# Side-chain recognition between a minibinder and a PIN-like protein

The starting design is a 63-residue helical minibinder that rests its second and third helices against a bacterial DUF5615 family PIN-like protein, mostly on the target's loops. The structures and rankings here are computed, and no experiment supports any statement about binding.

Target sequence: MKFLIDECLSPDLVAIARRKGFYESTHITWLGLQSASDWTIVPRAVEDGYVIVTNNTTDFTSLVERETIHAGLVCLNIEPAHMSLNSQKCLFEYALEQLQGEEPINEVLDITLTDKGIRAVRYEWPSRS

Starting binder sequence: DSEDIRLLSKRMREKFARILETILEQAKSGADPEDVRRLLERLAIFMRRQIERNLAEAAAAAQ

Predicted starting complex, target first:
Amino acid sequence: MKFLIDECLSPDLVAIARRKGFYESTHITWLGLQSASDWTIVPRAVEDGYVIVTNNTTDFTSLVERETIHAGLVCLNIEPAHMSLNSQKCLFEYALEQLQGEEPINEVLDITLTDKGIRAVRYEWPSRS
Amino acid sequence: DSEDIRLLSKRMREKFARILETILEQAKSGADPEDVRRLLERLAIFMRRQIERNLAEAAAAAQ
Repeated sequence: MKFLIDECLSPDLVAIARRKGFYESTHITWLGLQSASDWTIVPRAVEDGYVIVTNNTTDFTSLVERETIHAGLVCLNIEPAHMSLNSQKCLFEYALEQLQGEEPINEVLDITLTDKGIRAVRYEWPSRS
Repeated sequence: DSEDIRLLSKRMREKFARILETILEQAKSGADPEDVRRLLERLAIFMRRQIERNLAEAAAAAQ
């Protein structure tokens, strides 16, 4: 399993992933894609087998919906008032705990930091039926 | 490679089966055979990764 960290999230999340044994994890800017659109990034991530990690839930969810198979999408929803490196690290570590090393193939793990704590939803996407 | 499939959890096997059915339905609906081949290859890669992970975890637990 390997993670692709979206450009709006800190590259320090890559260090967390690598310390957990996900050594091929990287950041958008390290691939030279910092100015690329999401519709360019998602097909590349799907083809290369990256689990995408983003704070742009709506756009990325819509883009992975078009894929027959994808390695998974992890959404870290942090309100601007709570946005910090620490909150990003906290939610990403929580996401890694929820995954338990299983690749979230055709799944979305949607995590939100609220005043009352962490809320998480995990679901198959695109949906069946 | 049916023996390798036994190394997957029931949940993962059902997920891969649903994805395979979706790919096959696209082929029946006239999808480009090269696109179908690419999807099947991608599915096989994900299955192999999960099997290899499960083998590594089993080996570590036996240590």

The binder's Phe16, Ile19, Leu39 and Phe46 cover a largely hydrophobic patch formed by the target's Thr68, Ile69, Ala71 and Ile105. Around it, the binder's Arg11, Lys15, Arg18 and Arg49 form salt bridges with target glutamates. Below, substituted residues belong to the binder, and the partners they touch belong to the target.

## K15M and R18K

Lys15 pairs with Glu107 and hydrogen-bonds to the Ile105 backbone, while Arg18 pairs with Glu124. With both replaced, the design ranks about level with the start, which remains the running best. Met15 packs against Glu107 and Glu124, and Lys18 keeps its salt bridge while clearing the like-charged Arg128. These changes may offset the lost polar bonds.

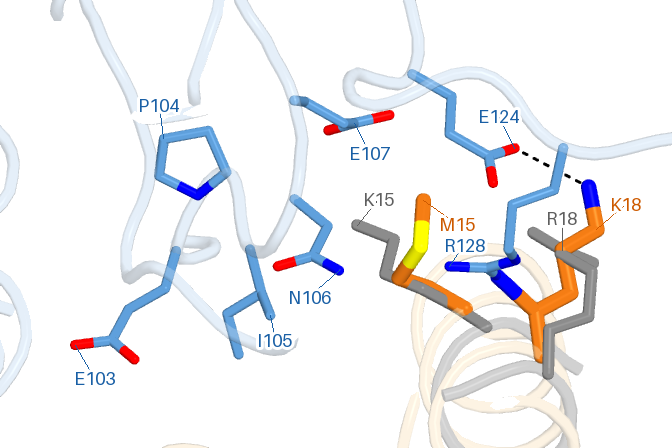
K15M and R18K near target Ile105, Glu107 and Glu124, with old side chains gray, new ones orange and target residues blue. Each close-up shows one of several predicted models, with close polar atoms joined by dashes; the description keeps to bonds found in a majority of the models.

## I19W

Ile19 lies against Ile69 and Asn106. Tryptophan here comes out far behind in the prediction. It keeps both partners and reaches Glu124, so the contacts do not readily explain the drop, though the large ring may strain the fit.

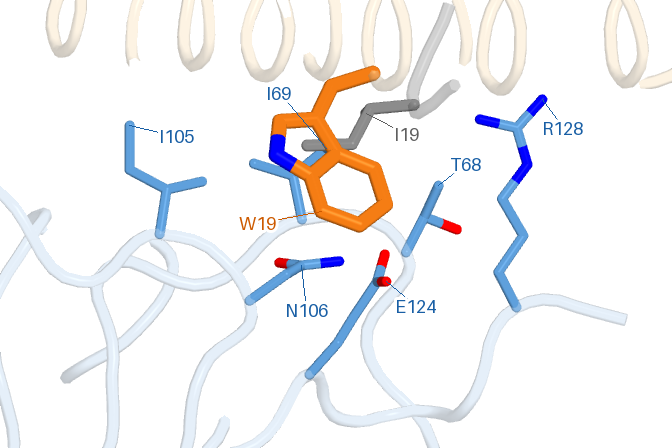
I19W beside target Ile69, Asn106 and Glu124.

## R11T and L43K

Arg11 forms salt bridges with Glu102 and Glu107, and Leu43 grazes Ile69. The pair of substitutions is predicted to be strongly deleterious. Thr11 finds no lasting partner, and Lys43 still only skims Ile69. The lost bridges could contribute, as could a charge placed beside the hydrophobic patch.

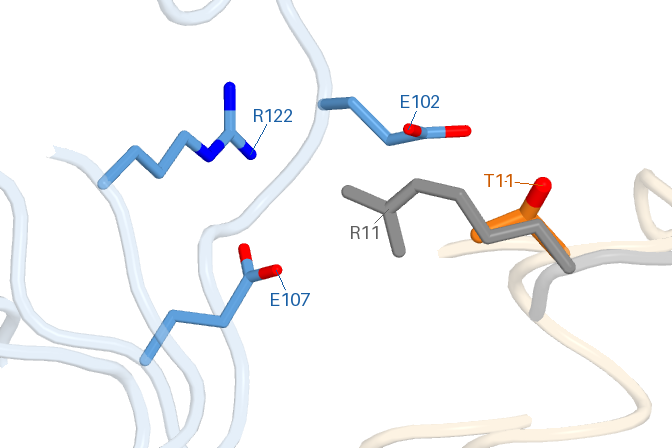
R11T with target Glu102, Glu107 and Arg122.

## R42L

Arg42 rests on Val46 and Ile69 without forming a salt bridge. Leucine is expected to enhance affinity, and this design becomes the running best. Leu42 packs against Glu47 and Ile69, while the binder's Phe46 gains His70 and its Arg49 gains Gly49. A compact hydrocarbon probably suits this greasy surface better than an unpaired charge.

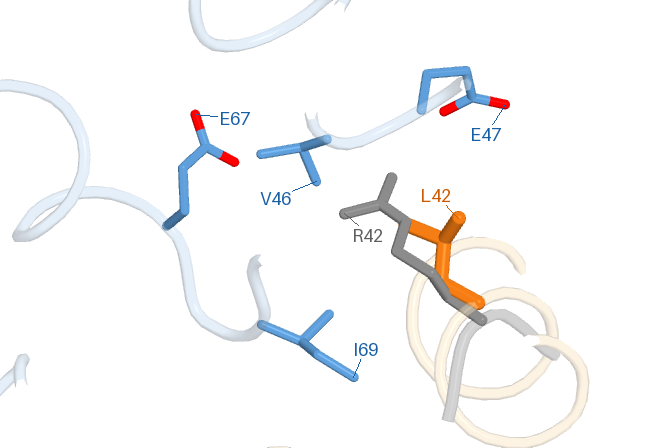
R42L near target Val46, Glu47 and Ile69.

## L39Q and L42W

In the running best, Leu39 touches Thr68, and Leu42 touches Glu47 and Ile69. Substituting both ranks worse. Gln39 hydrogen-bonds to Thr68, but the binder's Gln26 loses its own bond there. Trp42 lies on Val46 and Glu47, and its departure from Ile69 may be part of the cost.

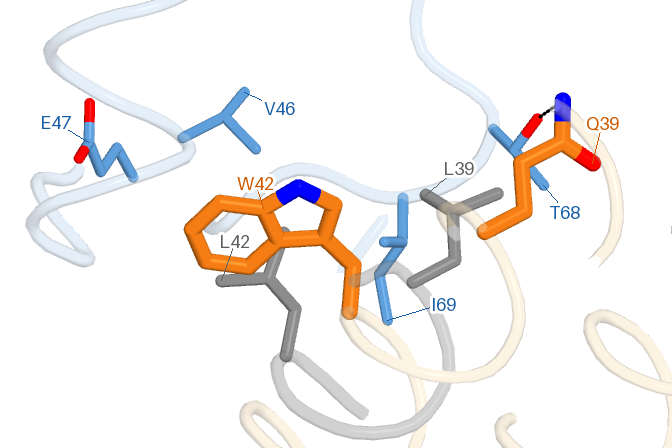
L39Q and L42W with target Val46, Glu47, Thr68 and Ile69.

## L42Q and L55A

Leu42 sits on Glu47 and Ile69, whereas Leu55 has no persistent partner. This design falls behind in the prediction. Gln42 retains only Ile69, and the binder's Arg49 leaves Gly49. A polar amide may cover the patch poorly, although Ala55, still off the interface, could affect the binder's own fold.

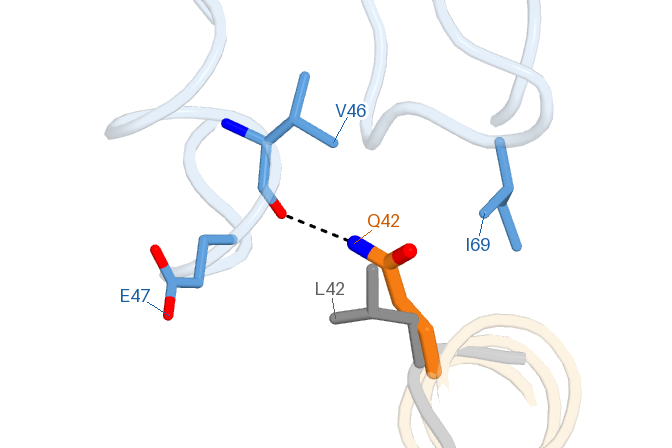
L42Q near target Val46, Glu47 and Ile69.

## I23K and R38L

Ile23 brushes Thr68, and Arg38 forms a salt bridge with Glu47. The design ranks far worse. It cannot be placed reliably on the target, so its contacts are unknown. Leucine cannot keep the bridge, and lysine might disturb helix packing, but neither explanation is isolated.

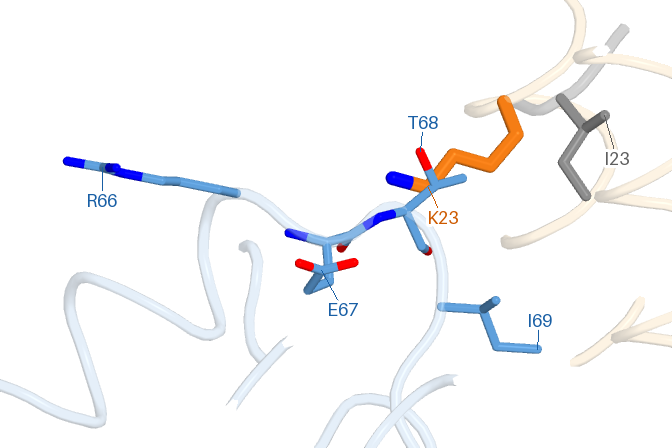
I23K, overlaid on the running best's pose, near target Thr68 and Ile69.

## M12Y

Met12 leans on Glu102. Tyrosine is predicted to be neutral and is not retained. It adds packing on Ile105 and a hydrogen bond to the Glu103 backbone, but the binder's Lys15, Phe46 and Arg49 each give up contact, plausibly cancelling the gain.

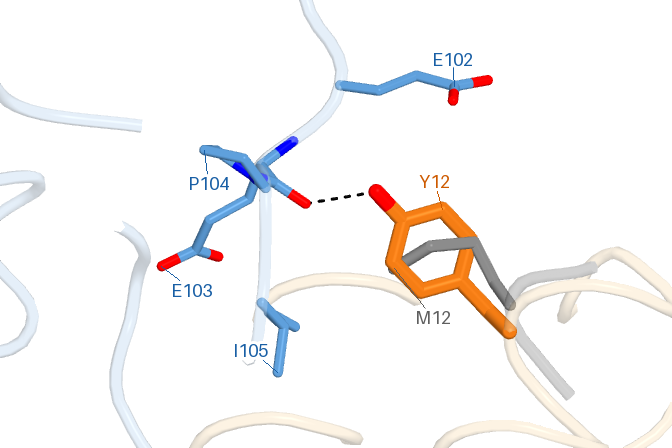
M12Y beside target Glu102, Glu103 and Ile105.

## R49F

Arg49 pairs with Glu103 and hydrogen-bonds to the Gly49 backbone. Phenylalanine leaves the ranking about the same, and the running best stands. The ring hardly reaches either partner, but the binder's Arg53 takes over the salt bridge, which may compensate.

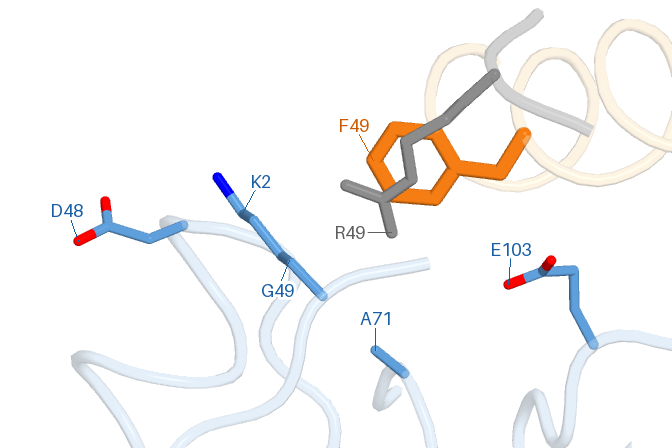
R49F near target Gly49 and Glu103.

## F46I and R49N

Phe46 spans Gly49, Ile69, His70, Ala71 and Ile105, next to the bridge from Arg49 to Glu103. Together these substitutions are expected to reduce affinity sharply. Ile46 reaches only Glu103 and Ile105, and Asn49 scarcely meets Glu103. Uncovering the floor of the patch while removing the bridge probably costs too much.

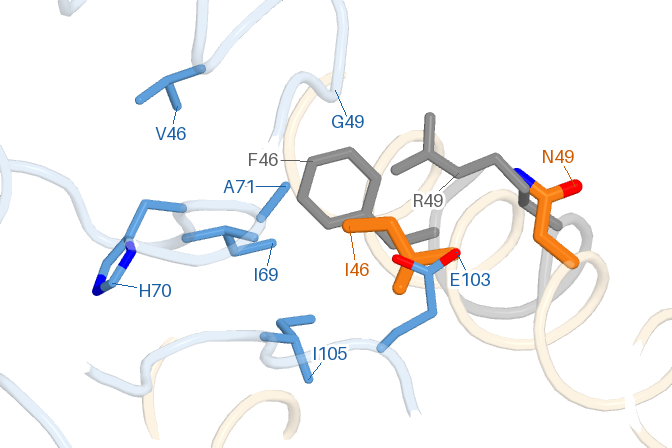
F46I and R49N with target Gly49, Ile69, Ala71, Glu103 and Ile105.

## L43F

Leu43 now packs against Ile69. Phenylalanine comes out level in the prediction and is not carried forward. The ring makes only glancing contact with Ile69, suggesting that extra bulk here finds little target surface to cover.

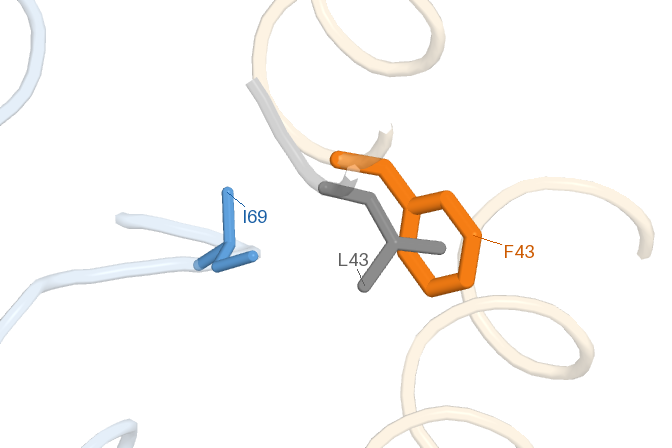
L43F beside target Ile69.

## R53Q

Arg53 rests on the target's Phe22 and hydrogen-bonds to the Gly101 backbone. With glutamine, the design ranks much like the running best, which stays. Gln53 bonds to the backbones of Met1 and Gly101, so a neutral hydrogen-bonding group appears sufficient.

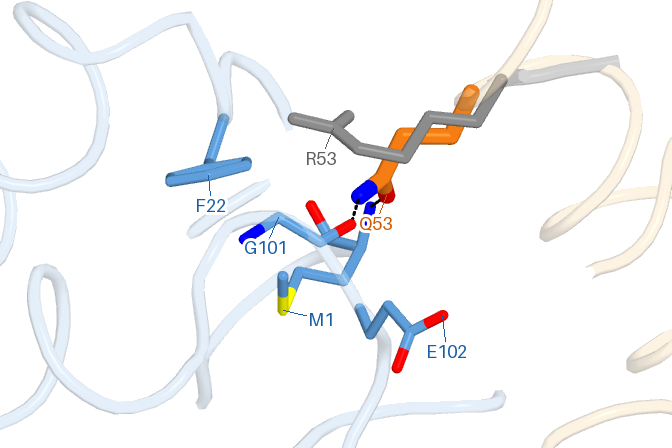
R53Q among target Met1, Phe22 and Gly101.

## T22N and Q50E

Thr22 lightly touches Thr68, and Gln50 hydrogen-bonds to the Glu103 backbone. The pair is predicted to be neutral and is set aside. Asn22 stays marginal, while Glu50 loses the bond and lies near the like charges of Glu102 and Glu103. The contacts do not explain this tolerance.

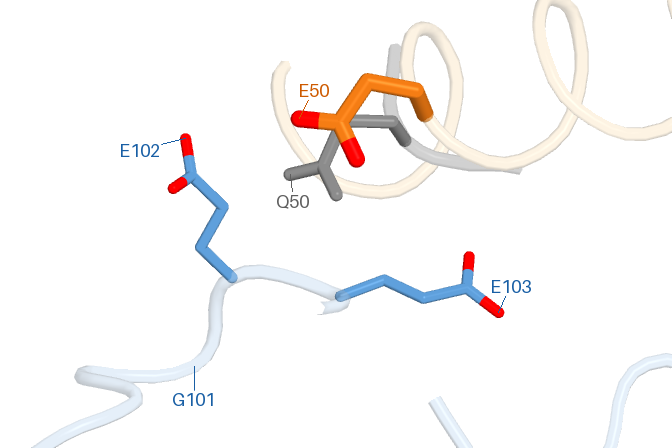
Q50E near target Gly101, Glu102 and Glu103.

## Q26H and L42N

Gln26 hydrogen-bonds to Thr68, and Leu42 covers Glu47 and Ile69. This combination ranks far worse. His26 preserves the bond, but Asn42 almost loses Ile69, and the binder's Phe46 and Arg49 withdraw from Gly49. The short, polar asparagine is the likelier cause, though it is not tested alone.

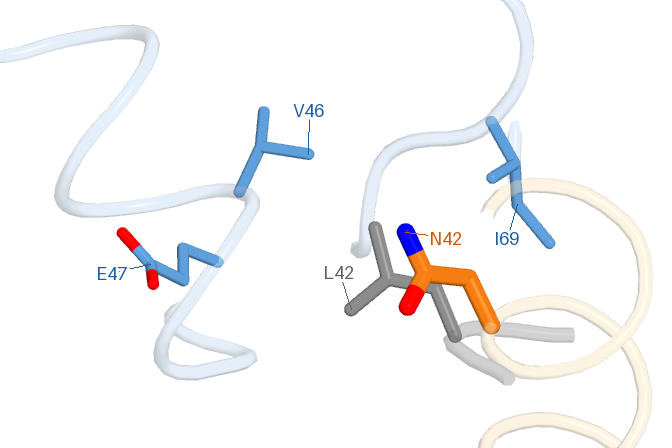
L42N with target Val46, Glu47 and Ile69.

## R11E and K15R

Arg11 pairs with Glu102 and Glu107, while Lys15 engages Glu107 and the Ile105 backbone. The prediction shows essentially no change, so the running best holds. Arg15 keeps the salt bridge and backbone bond, and Glu11 sits near the like-charged Glu107. Unless Arg15 compensates, the bridges from position 11 matter little, which shifts suspicion in the R11T and L43K design toward Lys43.

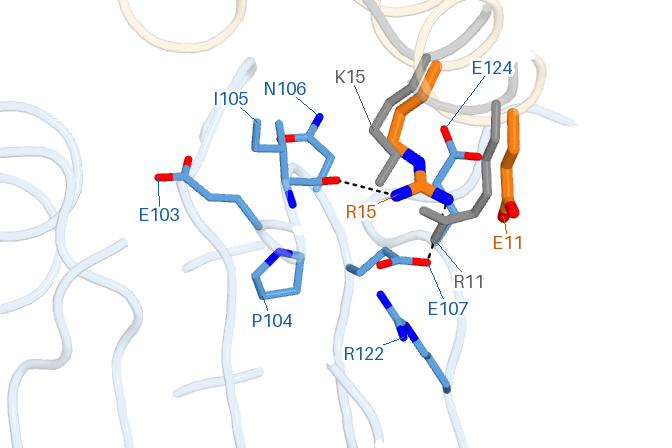
R11E and K15R near target Ile105, Glu107 and Arg122.

## L39R and F46L

Leu39 touches Thr68, and Phe46 spreads over Gly49, Ile69, His70, Ala71 and Ile105. The design comes out ahead in the prediction and becomes the running best, with both substitutions retained. Arg39 lays its long chain across Thr68 and Ile69. Leu46 holds Ile69, Ala71 and Ile105, a set that isoleucine did not span, and the binder's Leu42 moves from Glu47 to Val46. The helix may seat more snugly, but credit belongs to the pair.

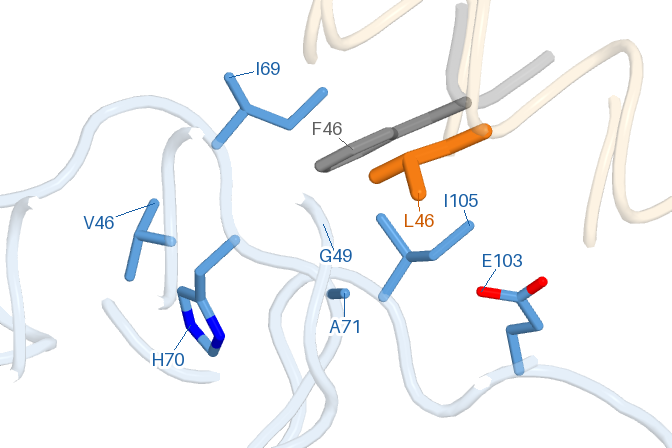
F46L among target Ile69, Ala71 and Ile105.

## L42V and R49N

Leu42 now packs on Val46 and Ile69, while Arg49 engages Met1, Gly49 and Glu103. Replacing both is predicted to be deleterious. Val42 trades Val46 for Glu47, Asn49 only grazes Glu103, and the binder's Arg39 slips off Ile69. Shorter reach at either position could be responsible.

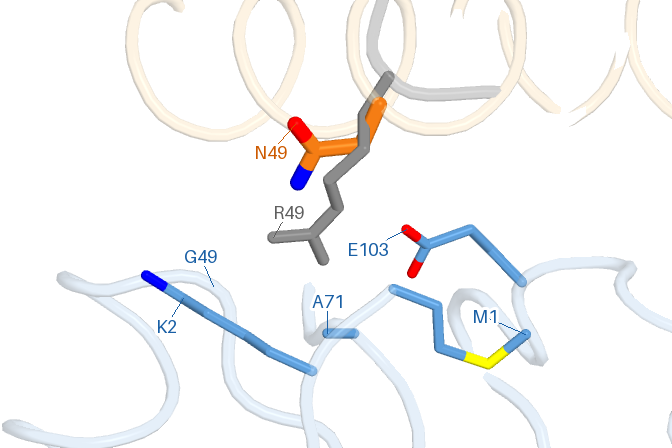
R49N near target Met1, Gly49 and Glu103.

## The resulting design

The best design overall carries L39R, R42L and F46L, all on the third helix. It ranks far better than the start, and its interface is predicted with confidence.

Final binder sequence: DSEDIRLLSKRMREKFARILETILEQAKSGADPEDVRRRLELLAILMRRQIERNLAEAAAAAQ

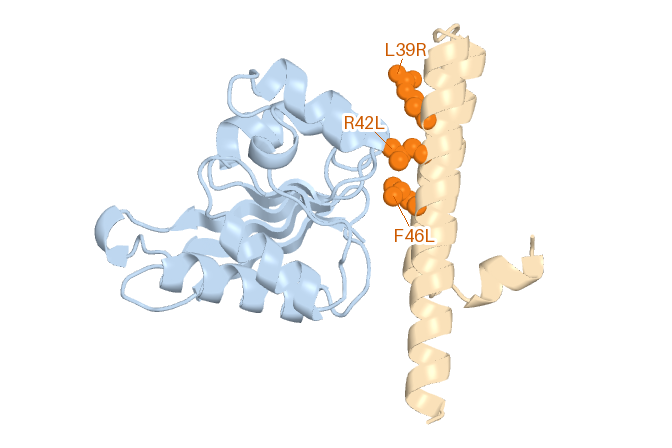
The final complex, with the target pale blue, the binder pale orange and side chains that differ from the start as orange spheres.

## What this target wants from a binder

The predictions favor medium-sized aliphatic side chains over the target's Val46, Ile69, Ala71 and Ile105. Leucine at binder position 42 has the clearest support, as the only isolated gain. Leucine at 46 does well together with arginine at 39, and isoleucine at 19 is much preferred to tryptophan.

Around this core, the best design keeps Gln26 bonded to the target's Thr68 and basic side chains facing its glutamates. This rim appears forgiving: binder positions 11, 12, 15, 18, 22, 50 and 53 all change in designs that rank level. Position 49 accepts phenylalanine, although both designs with asparagine there fall behind.

Beyond tryptophan at 19, the predictions disfavor designs with amides, tryptophan or valine at 42, isoleucine at 46, lysine at 23 or 43, or leucine in place of Arg38. Each of these comes with a second substitution, so its individual cost is uncertain. Overall, the models favor a close fit around the target's Ile69 over added bulk or additional polar bonds.